# Fitting a nanobody to a four helix bundle

The surface this nanobody covers belongs to a four helix bundle protein from Chloroflexota. It spans a loop near the N-terminus and neighbouring helices, where hydrophobic side chains lie among acidic ones. All structures and binding outcomes here are computed, not measured.

Target: MSDKFVKFEDWEKTVPDFIKKDSLWESLYYRVALYLYDLVWDDCEILQKDFRAKNNVGQVVRSSGGISANMEEAAGRGIGTPDYVRILKISLDEIRETRGWYYRSRHALPSELLEHRFKVIDRLKALVVNTLNSHKGNLGKKK

Starting nanobody: QVQLVESGGGLVQPGRSLRLSCAASGYISRSRRRAWYRQAPGKQRELVASISSFGFTYYADSVKGRFTISRDNGKNTVYLQMNSLKPEDTAVYYCNVFLGYYWGQGTQVTVSS

At the start, the binder's CDR3 loop sets Phe98 and Leu99 against target Val6 and Trp11, while CDR1 reaches target Asp42 and Glu45. Numbering is sequential along each chain, not by an antibody scheme. Each trial mutates the best binder so far, called the reference, and is judged against it.

## Trial 1

Is it true that Tyr27Arg, Arg32Tyr and Leu99Phe would leave binding unaffected?

Prediction: No, binding would drop.

In CDR1, Tyr32 still touches target Asp42 and Glu45 but cannot form arginine's salt bridges, a possible cost. Phe99 meets the same residues as leucine, and position 27 has no steady partner either way. Framework Arg45 also loses its hydrogen bond to the target's Asp3 backbone. The reference stands.

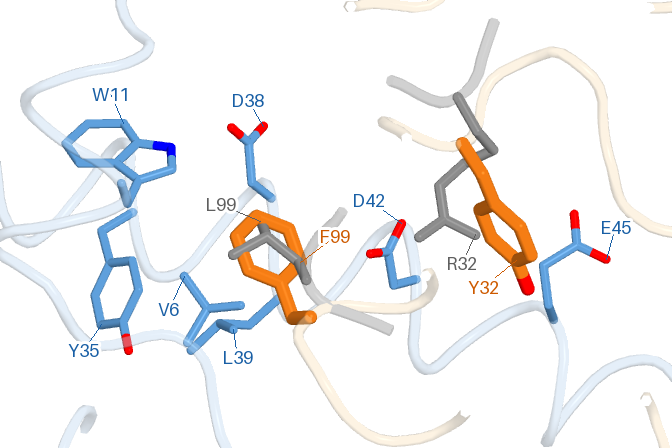
Leu99Phe and Arg32Tyr, with old side chains gray and new ones orange, beside target residues in blue, including Val6, Trp11, Asp42 and Glu45. Throughout, dashed lines are the polar contacts of just the one model drawn; the description keeps to bonds found in a majority of the models.

## Trial 2

Are Ser31Leu, Tyr58Gln and Tyr101Trp likely to strengthen binding?

Prediction: No, they probably weaken it greatly.

In the reference, Ser31 grazes target Trp41, CDR2's Tyr58 rests on target Lys13 and Thr14, and CDR3's Tyr101 hydrogen-bonds to target Glu112. Glutamine removes a ring and tryptophan trades a hydroxyl for bulk, but the mutant cannot be placed reliably, so the cause stays open. Nothing is kept.

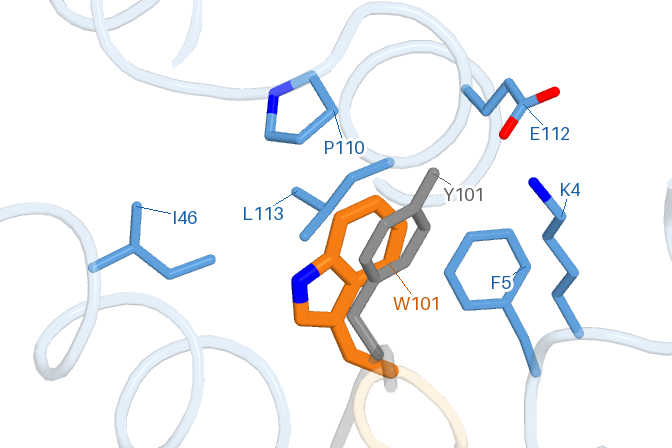
Tyr101Trp with target Lys4, Phe5, Pro110, Glu112 and Leu113.

## Trial 3

Do Tyr58Ile, Leu99Ile and Gly100Asp hurt binding?

Prediction: Yes, they hurt it badly.

No trustworthy pose emerges. Position 58 again loses its ring, and isoleucine reshapes the side chain facing target Val6 and Trp11. Gly100 lies close to target Asp42, so an aspartate there might be repelled. The reference is unchanged.

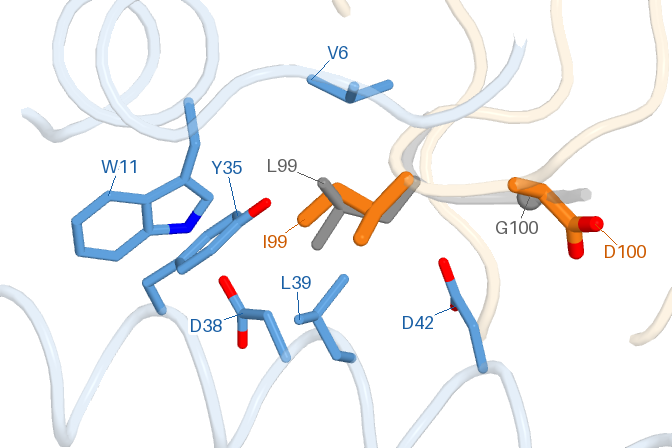
Leu99Ile and Gly100Asp with target Val6, Trp11, Asp38, Leu39 and Asp42.

## Trial 4

Would you expect Ser31Ala, Tyr58Met and Leu99Tyr to loosen the binder's hold?

Prediction: Yes, it loosens sharply.

Tyr99 touches target Val6 and Asp42 but gives up leucine's packing on target Trp11, Asp38 and Leu39. Binder Phe98 also leaves that tryptophan, and framework Tyr37 loses its hydrogen bond to target Asp10. Ala31 and Met58 retain their predecessors' contacts. Poorer seating of CDR3 may explain the result, and the set is discarded.

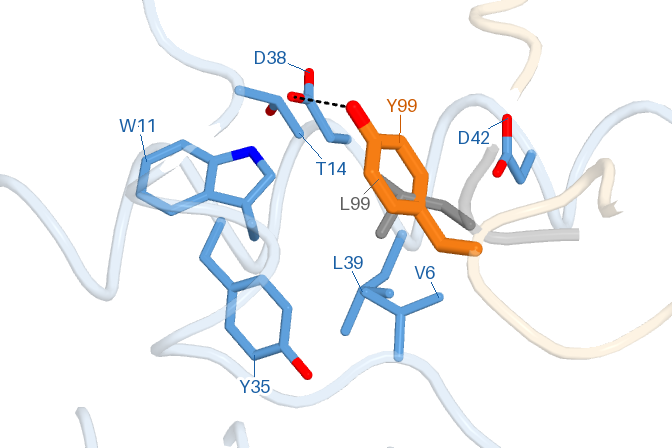
Leu99Tyr with target Val6, Trp11, Thr14, Asp38, Leu39 and Asp42.

## Trial 5

What is your best estimate: do Phe54Asn, Phe56Tyr and Leu99Tyr strengthen, weaken or preserve binding?

Prediction: They strengthen it, by this estimate.

Here Tyr99 keeps all of leucine's partners, adds target Asp42, and hydrogen-bonds to target Asp38 and, through its backbone, target Arg117. A ring tipped with a hydroxyl plausibly suits this partly hydrophobic, partly acidic patch, though trial 4 shows that accompanying mutations matter.

In CDR2, Asn54 and Tyr56 make no steady contact, whereas Phe56 touches target Phe18. Binder Ser29 and Ser31 gain hydrogen bonds to target Glu45, which loses its salt bridge to binder Arg32. This design becomes the reference.

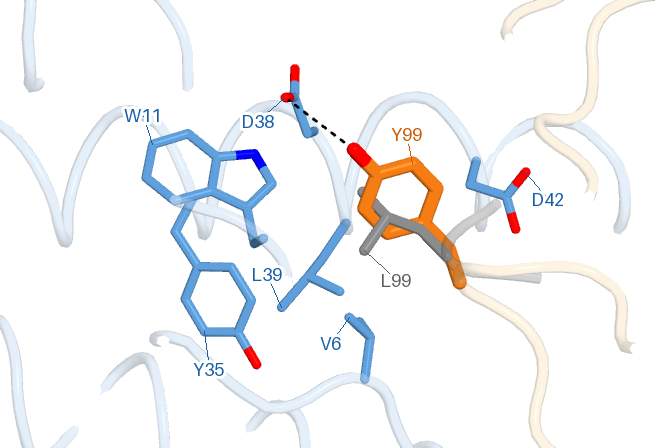
Leu99Tyr with target Val6, Trp11, Asp38, Leu39 and Asp42.

## Trial 6

Is it true that Ser29Thr, Ser31Asp and Ser50Gly would leave binding unaffected?

Prediction: No, binding would drop.

Both CDR1 positions lose their hydrogen bonds to target Glu45, perhaps because Asp31 brings a like charge near it. In CDR2, Gly50 gives up a light touch on target Thr14. The salt bridge from binder Arg32 to target Asp42 also disappears. The reference stays.

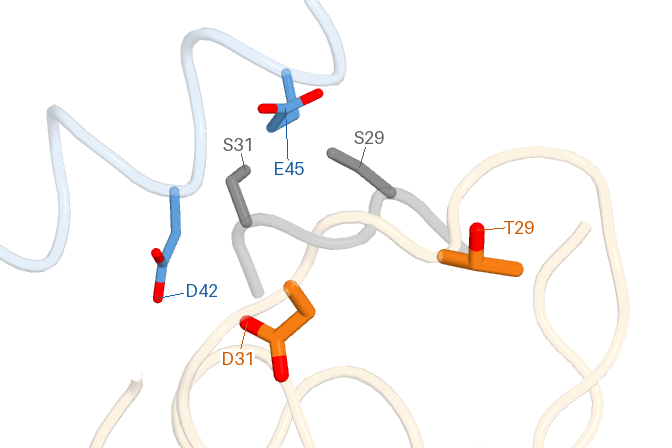
Ser29Thr and Ser31Asp with target Asp42 and Glu45.

## Trial 7

Are Tyr27Glu, Arg32Glu and Gly100Val likely to strengthen binding?

Prediction: No, they probably weaken it.

Glu32 hydrogen-bonds to target Trp41 but forfeits the salt bridge to target Asp42, and its charge may suit this acidic helix poorly. Glu27 replaces packing on target Lys49 with a backbone hydrogen bond, while Val100 makes only glancing contact. Framework Trp103 lets go of target Lys4. None is carried forward.

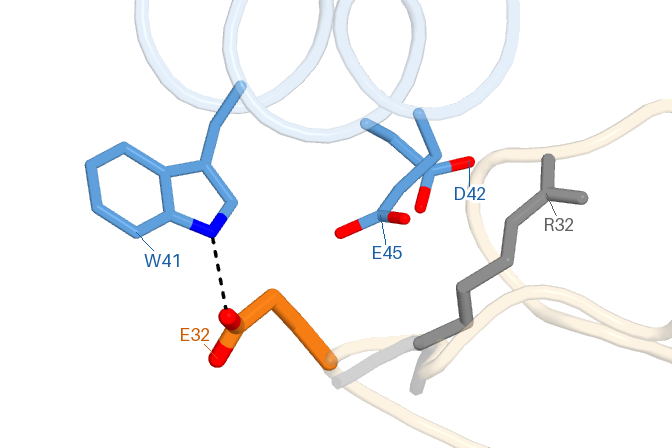
Arg32Glu with target Trp41, Asp42 and Glu45.

## Trial 8

Do Tyr27Phe, Phe98Ile and Gly100Glu hurt binding?

Prediction: Yes, severely.

The mutant has no dependable pose, so explanations are guesses. Isoleucine removes the ring lying against target Val6, Asp10, Trp11 and Thr14, and Glu100 may bring negative charge near target Asp42. Position 27, beside target Lys49, loses only a hydroxyl. The reference stands.

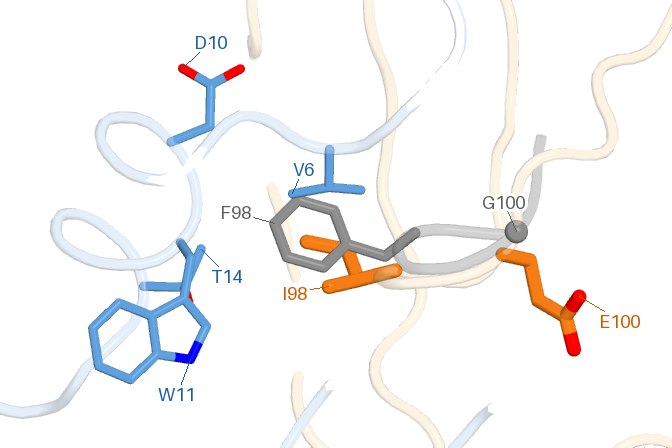
Phe98Ile and Gly100Glu with target Val6, Asp10, Trp11 and Thr14.

## Trial 9

Would you expect Tyr27Phe, Tyr56Gly and Tyr99Thr to loosen the binder's hold?

Prediction: Yes, it loosens.

Thr99 touches target Leu39 and Asp42 and hydrogen-bonds to target Arg117, but no longer reaches target Val6, Trp11 or Asp38. That lost coverage may contribute, as may Phe27's fainter contact with target Lys49. Position 56 has no steady partner before or after. The set is dropped.

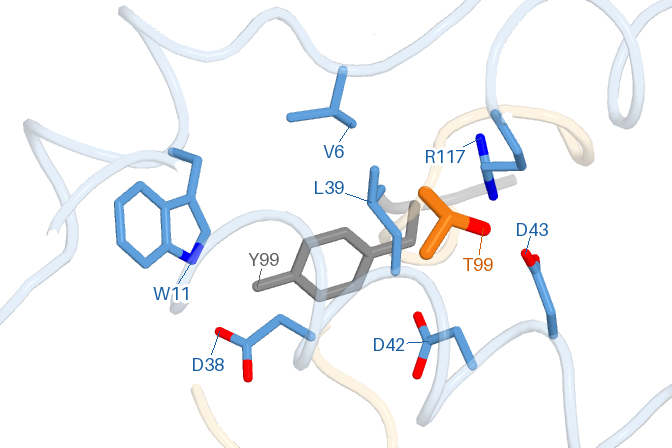
Tyr99Thr with target Val6, Trp11, Asp38, Leu39, Asp42 and Arg117.

## Trial 10

By your best estimate, does Arg30Ser strengthen, weaken or preserve binding?

Prediction: It strengthens binding.

A long, charged CDR1 side chain becomes a small polar one. Neither touches the target steadily, so the contacts do not explain the gain. Ser30 joins the reference.

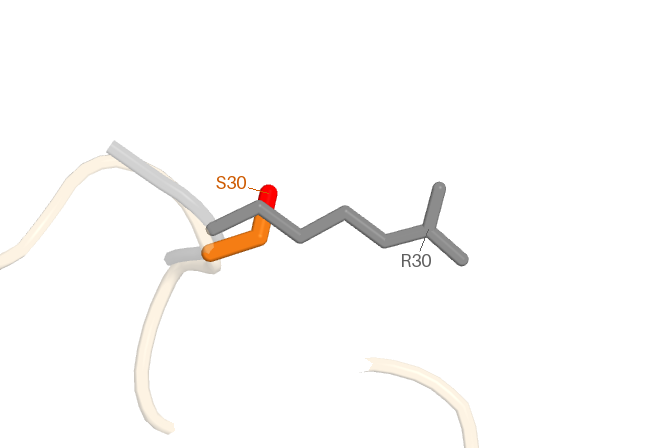
Arg30Ser, with no target residue near enough to be drawn.

## Trial 11

Is it true that Arg32Met, Arg33Asn and Phe98Gly would leave binding unaffected?

Prediction: No, binding would rise.

Met32 lies against target Asp42 and Glu45 without a salt bridge, and Asn33 loses a faint contact with target Thr14. Gly98 surrenders the ring's packing on target Val6, Trp11 and Thr14.

The pose shifts: framework Tyr37 settles against target Val6 and Asp10, and binder Ser29 against target Glu45. Binder Ser31 loses its hydrogen bond, and Tyr99 its packing on target Asp38 and Asp42. Removing bulk may allow a better overall fit, but no single mutation can take the credit. All three enter the reference.

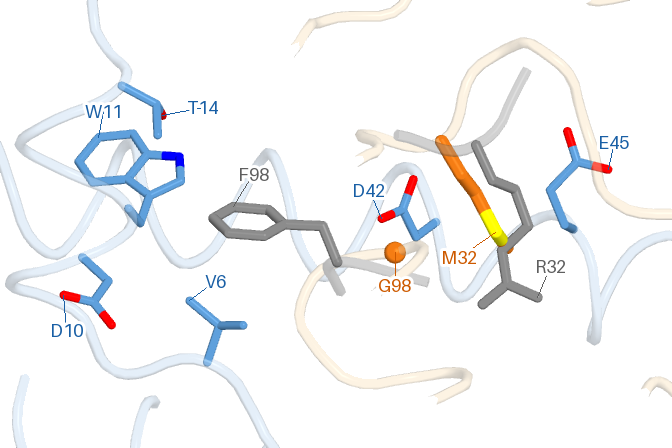
Arg32Met and Phe98Gly with target Val6, Asp10, Trp11, Thr14, Asp42 and Glu45.

## Trial 12

Is Ser50Ile likely to strengthen binding?

Prediction: No, it probably weakens it.

Isoleucine presses on target Thr14, which serine only brushes. However, binder Tyr58 loses its packing on that threonine, as does binder Tyr37 on target Asp10. The larger side chain seems to win its contact at its neighbours' expense, and Ser50 stays.

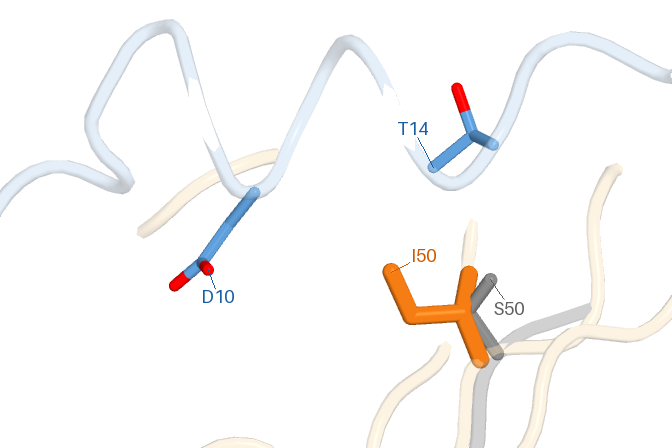
Ser50Ile with target Asp10 and Thr14.

## Trial 13

Do Met32Arg, Ser50Thr and Tyr99Val hurt binding?

Prediction: Yes, by a wide margin.

The local contacts hardly explain this: Arg32 regains its salt bridge to target Asp42, Thr50 meets target Thr14, and Val99 still touches target Val6, Trp11 and Leu39. The cost may lie elsewhere, since binder Tyr27 and Ser29 lose their packing on target Lys49 and Glu45, and binder Tyr37 its hydrogen bond to target Asp10. The reference is retained.

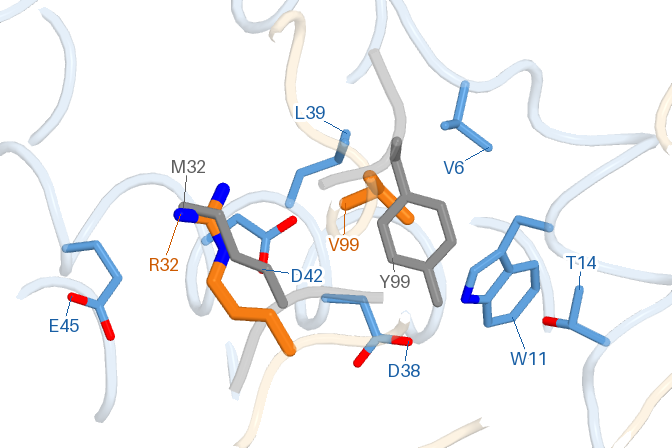
Tyr99Val and Met32Arg with target Val6, Trp11, Leu39, Asp42 and Glu45.

## Trial 14

Would you expect Tyr58Arg, Gly98Ala and Tyr101His to loosen the binder's hold?

Prediction: Yes, it loosens greatly.

In the reference, Tyr101 now hydrogen-bonds to target Asp42 and Asp43 and lies against target Ile46 and Leu113. Histidine may not reproduce that fit, Arg58 may be repelled by target Lys13, and Ala98 adds a methyl near target Asp42. Without a reliable pose, these remain conjectures. Nothing is kept.

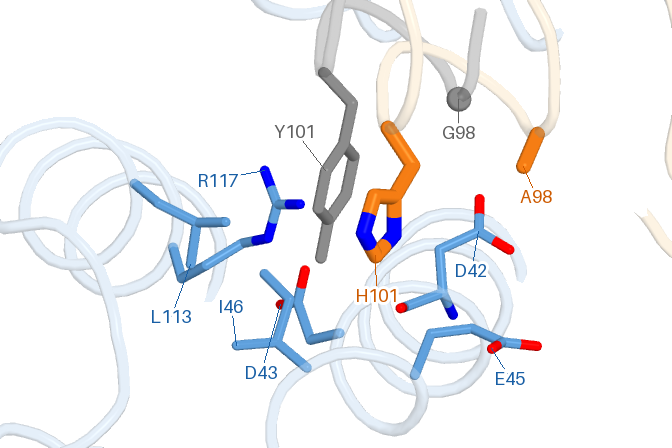
Tyr101His and Gly98Ala with target Asp42, Asp43, Ile46 and Leu113.

## Trial 15

What is your best estimate: does Tyr99Gly strengthen, weaken or preserve binding?

Prediction: It weakens binding greatly, by this estimate.

Glycine keeps the backbone-to-backbone hydrogen bond with target Val6 but loses the packing on target Val6, Trp11 and Leu39. Binder Tyr37 also leaves that valine, and binder Tyr101 loses its bonds to the backbone of target Asp42 and Asp43. This lone mutation suggests that Tyr99 both covers the hydrophobic patch and steadies its neighbours. The tyrosine stays.

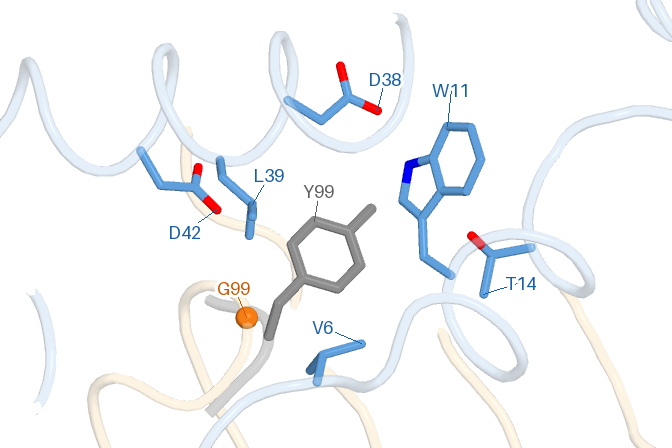
Tyr99Gly with target Val6, Trp11, Asp38, Leu39 and Asp42.

## What this target wants

The best design comes from trial 11 and is predicted to bind far better than the start. It carries Arg30Ser, Arg32Met, Arg33Asn, Phe54Asn, Phe56Tyr, Phe98Gly and Leu99Tyr.

Final nanobody: QVQLVESGGGLVQPGRSLRLSCAASGYISSSMNRAWYRQAPGKQRELVASISSNGYTYYADSVKGRFTISRDNGKNTVYLQMNSLKPEDTAVYYCNVGYGYYWGQGTQVTVSS

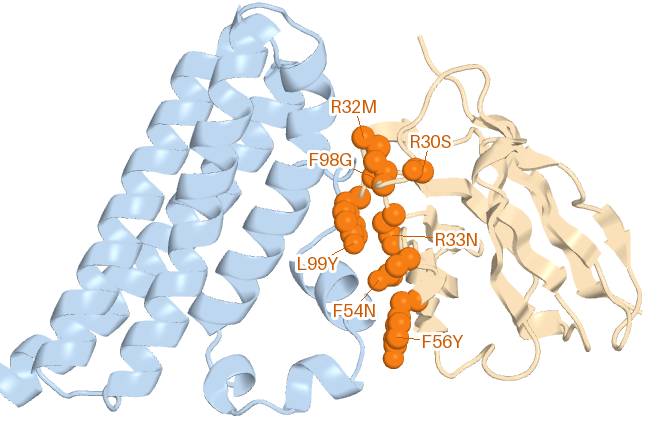
The final complex, with the target pale blue, the binder pale orange and side chains that differ from the start as orange spheres.

The predictions favor an interface built around CDR3 tyrosines: Tyr99 on target Val6, Trp11 and Leu39, and Tyr101 on target Asp42, Asp43, Ile46 and Leu113. In CDR2, Tyr56 covers target Pro16 and Phe18 in the final pose, and Tyr58 covers target Lys13 and Thr14. Every design that replaces Tyr58 fares far worse, though none changes it alone.

In CDR1, they favor Tyr27 against target Lys49, a small hydrogen-bonding Ser29 at target Glu45, serine over arginine at position 30, and an uncharged Met32 alongside Asn33 and CDR3's Gly98. Framework Tyr37, Arg45 and Trp103 add hydrogen bonds to target Asp10 and the N-terminal backbone.

The clearest things to avoid in the binder are stripping the side chain from position 99 and crowding position 50 with isoleucine. Acidic residues at 31, 32 or 100, near the target's own acids, also look unfavorable, although that prediction rests only on combined mutations.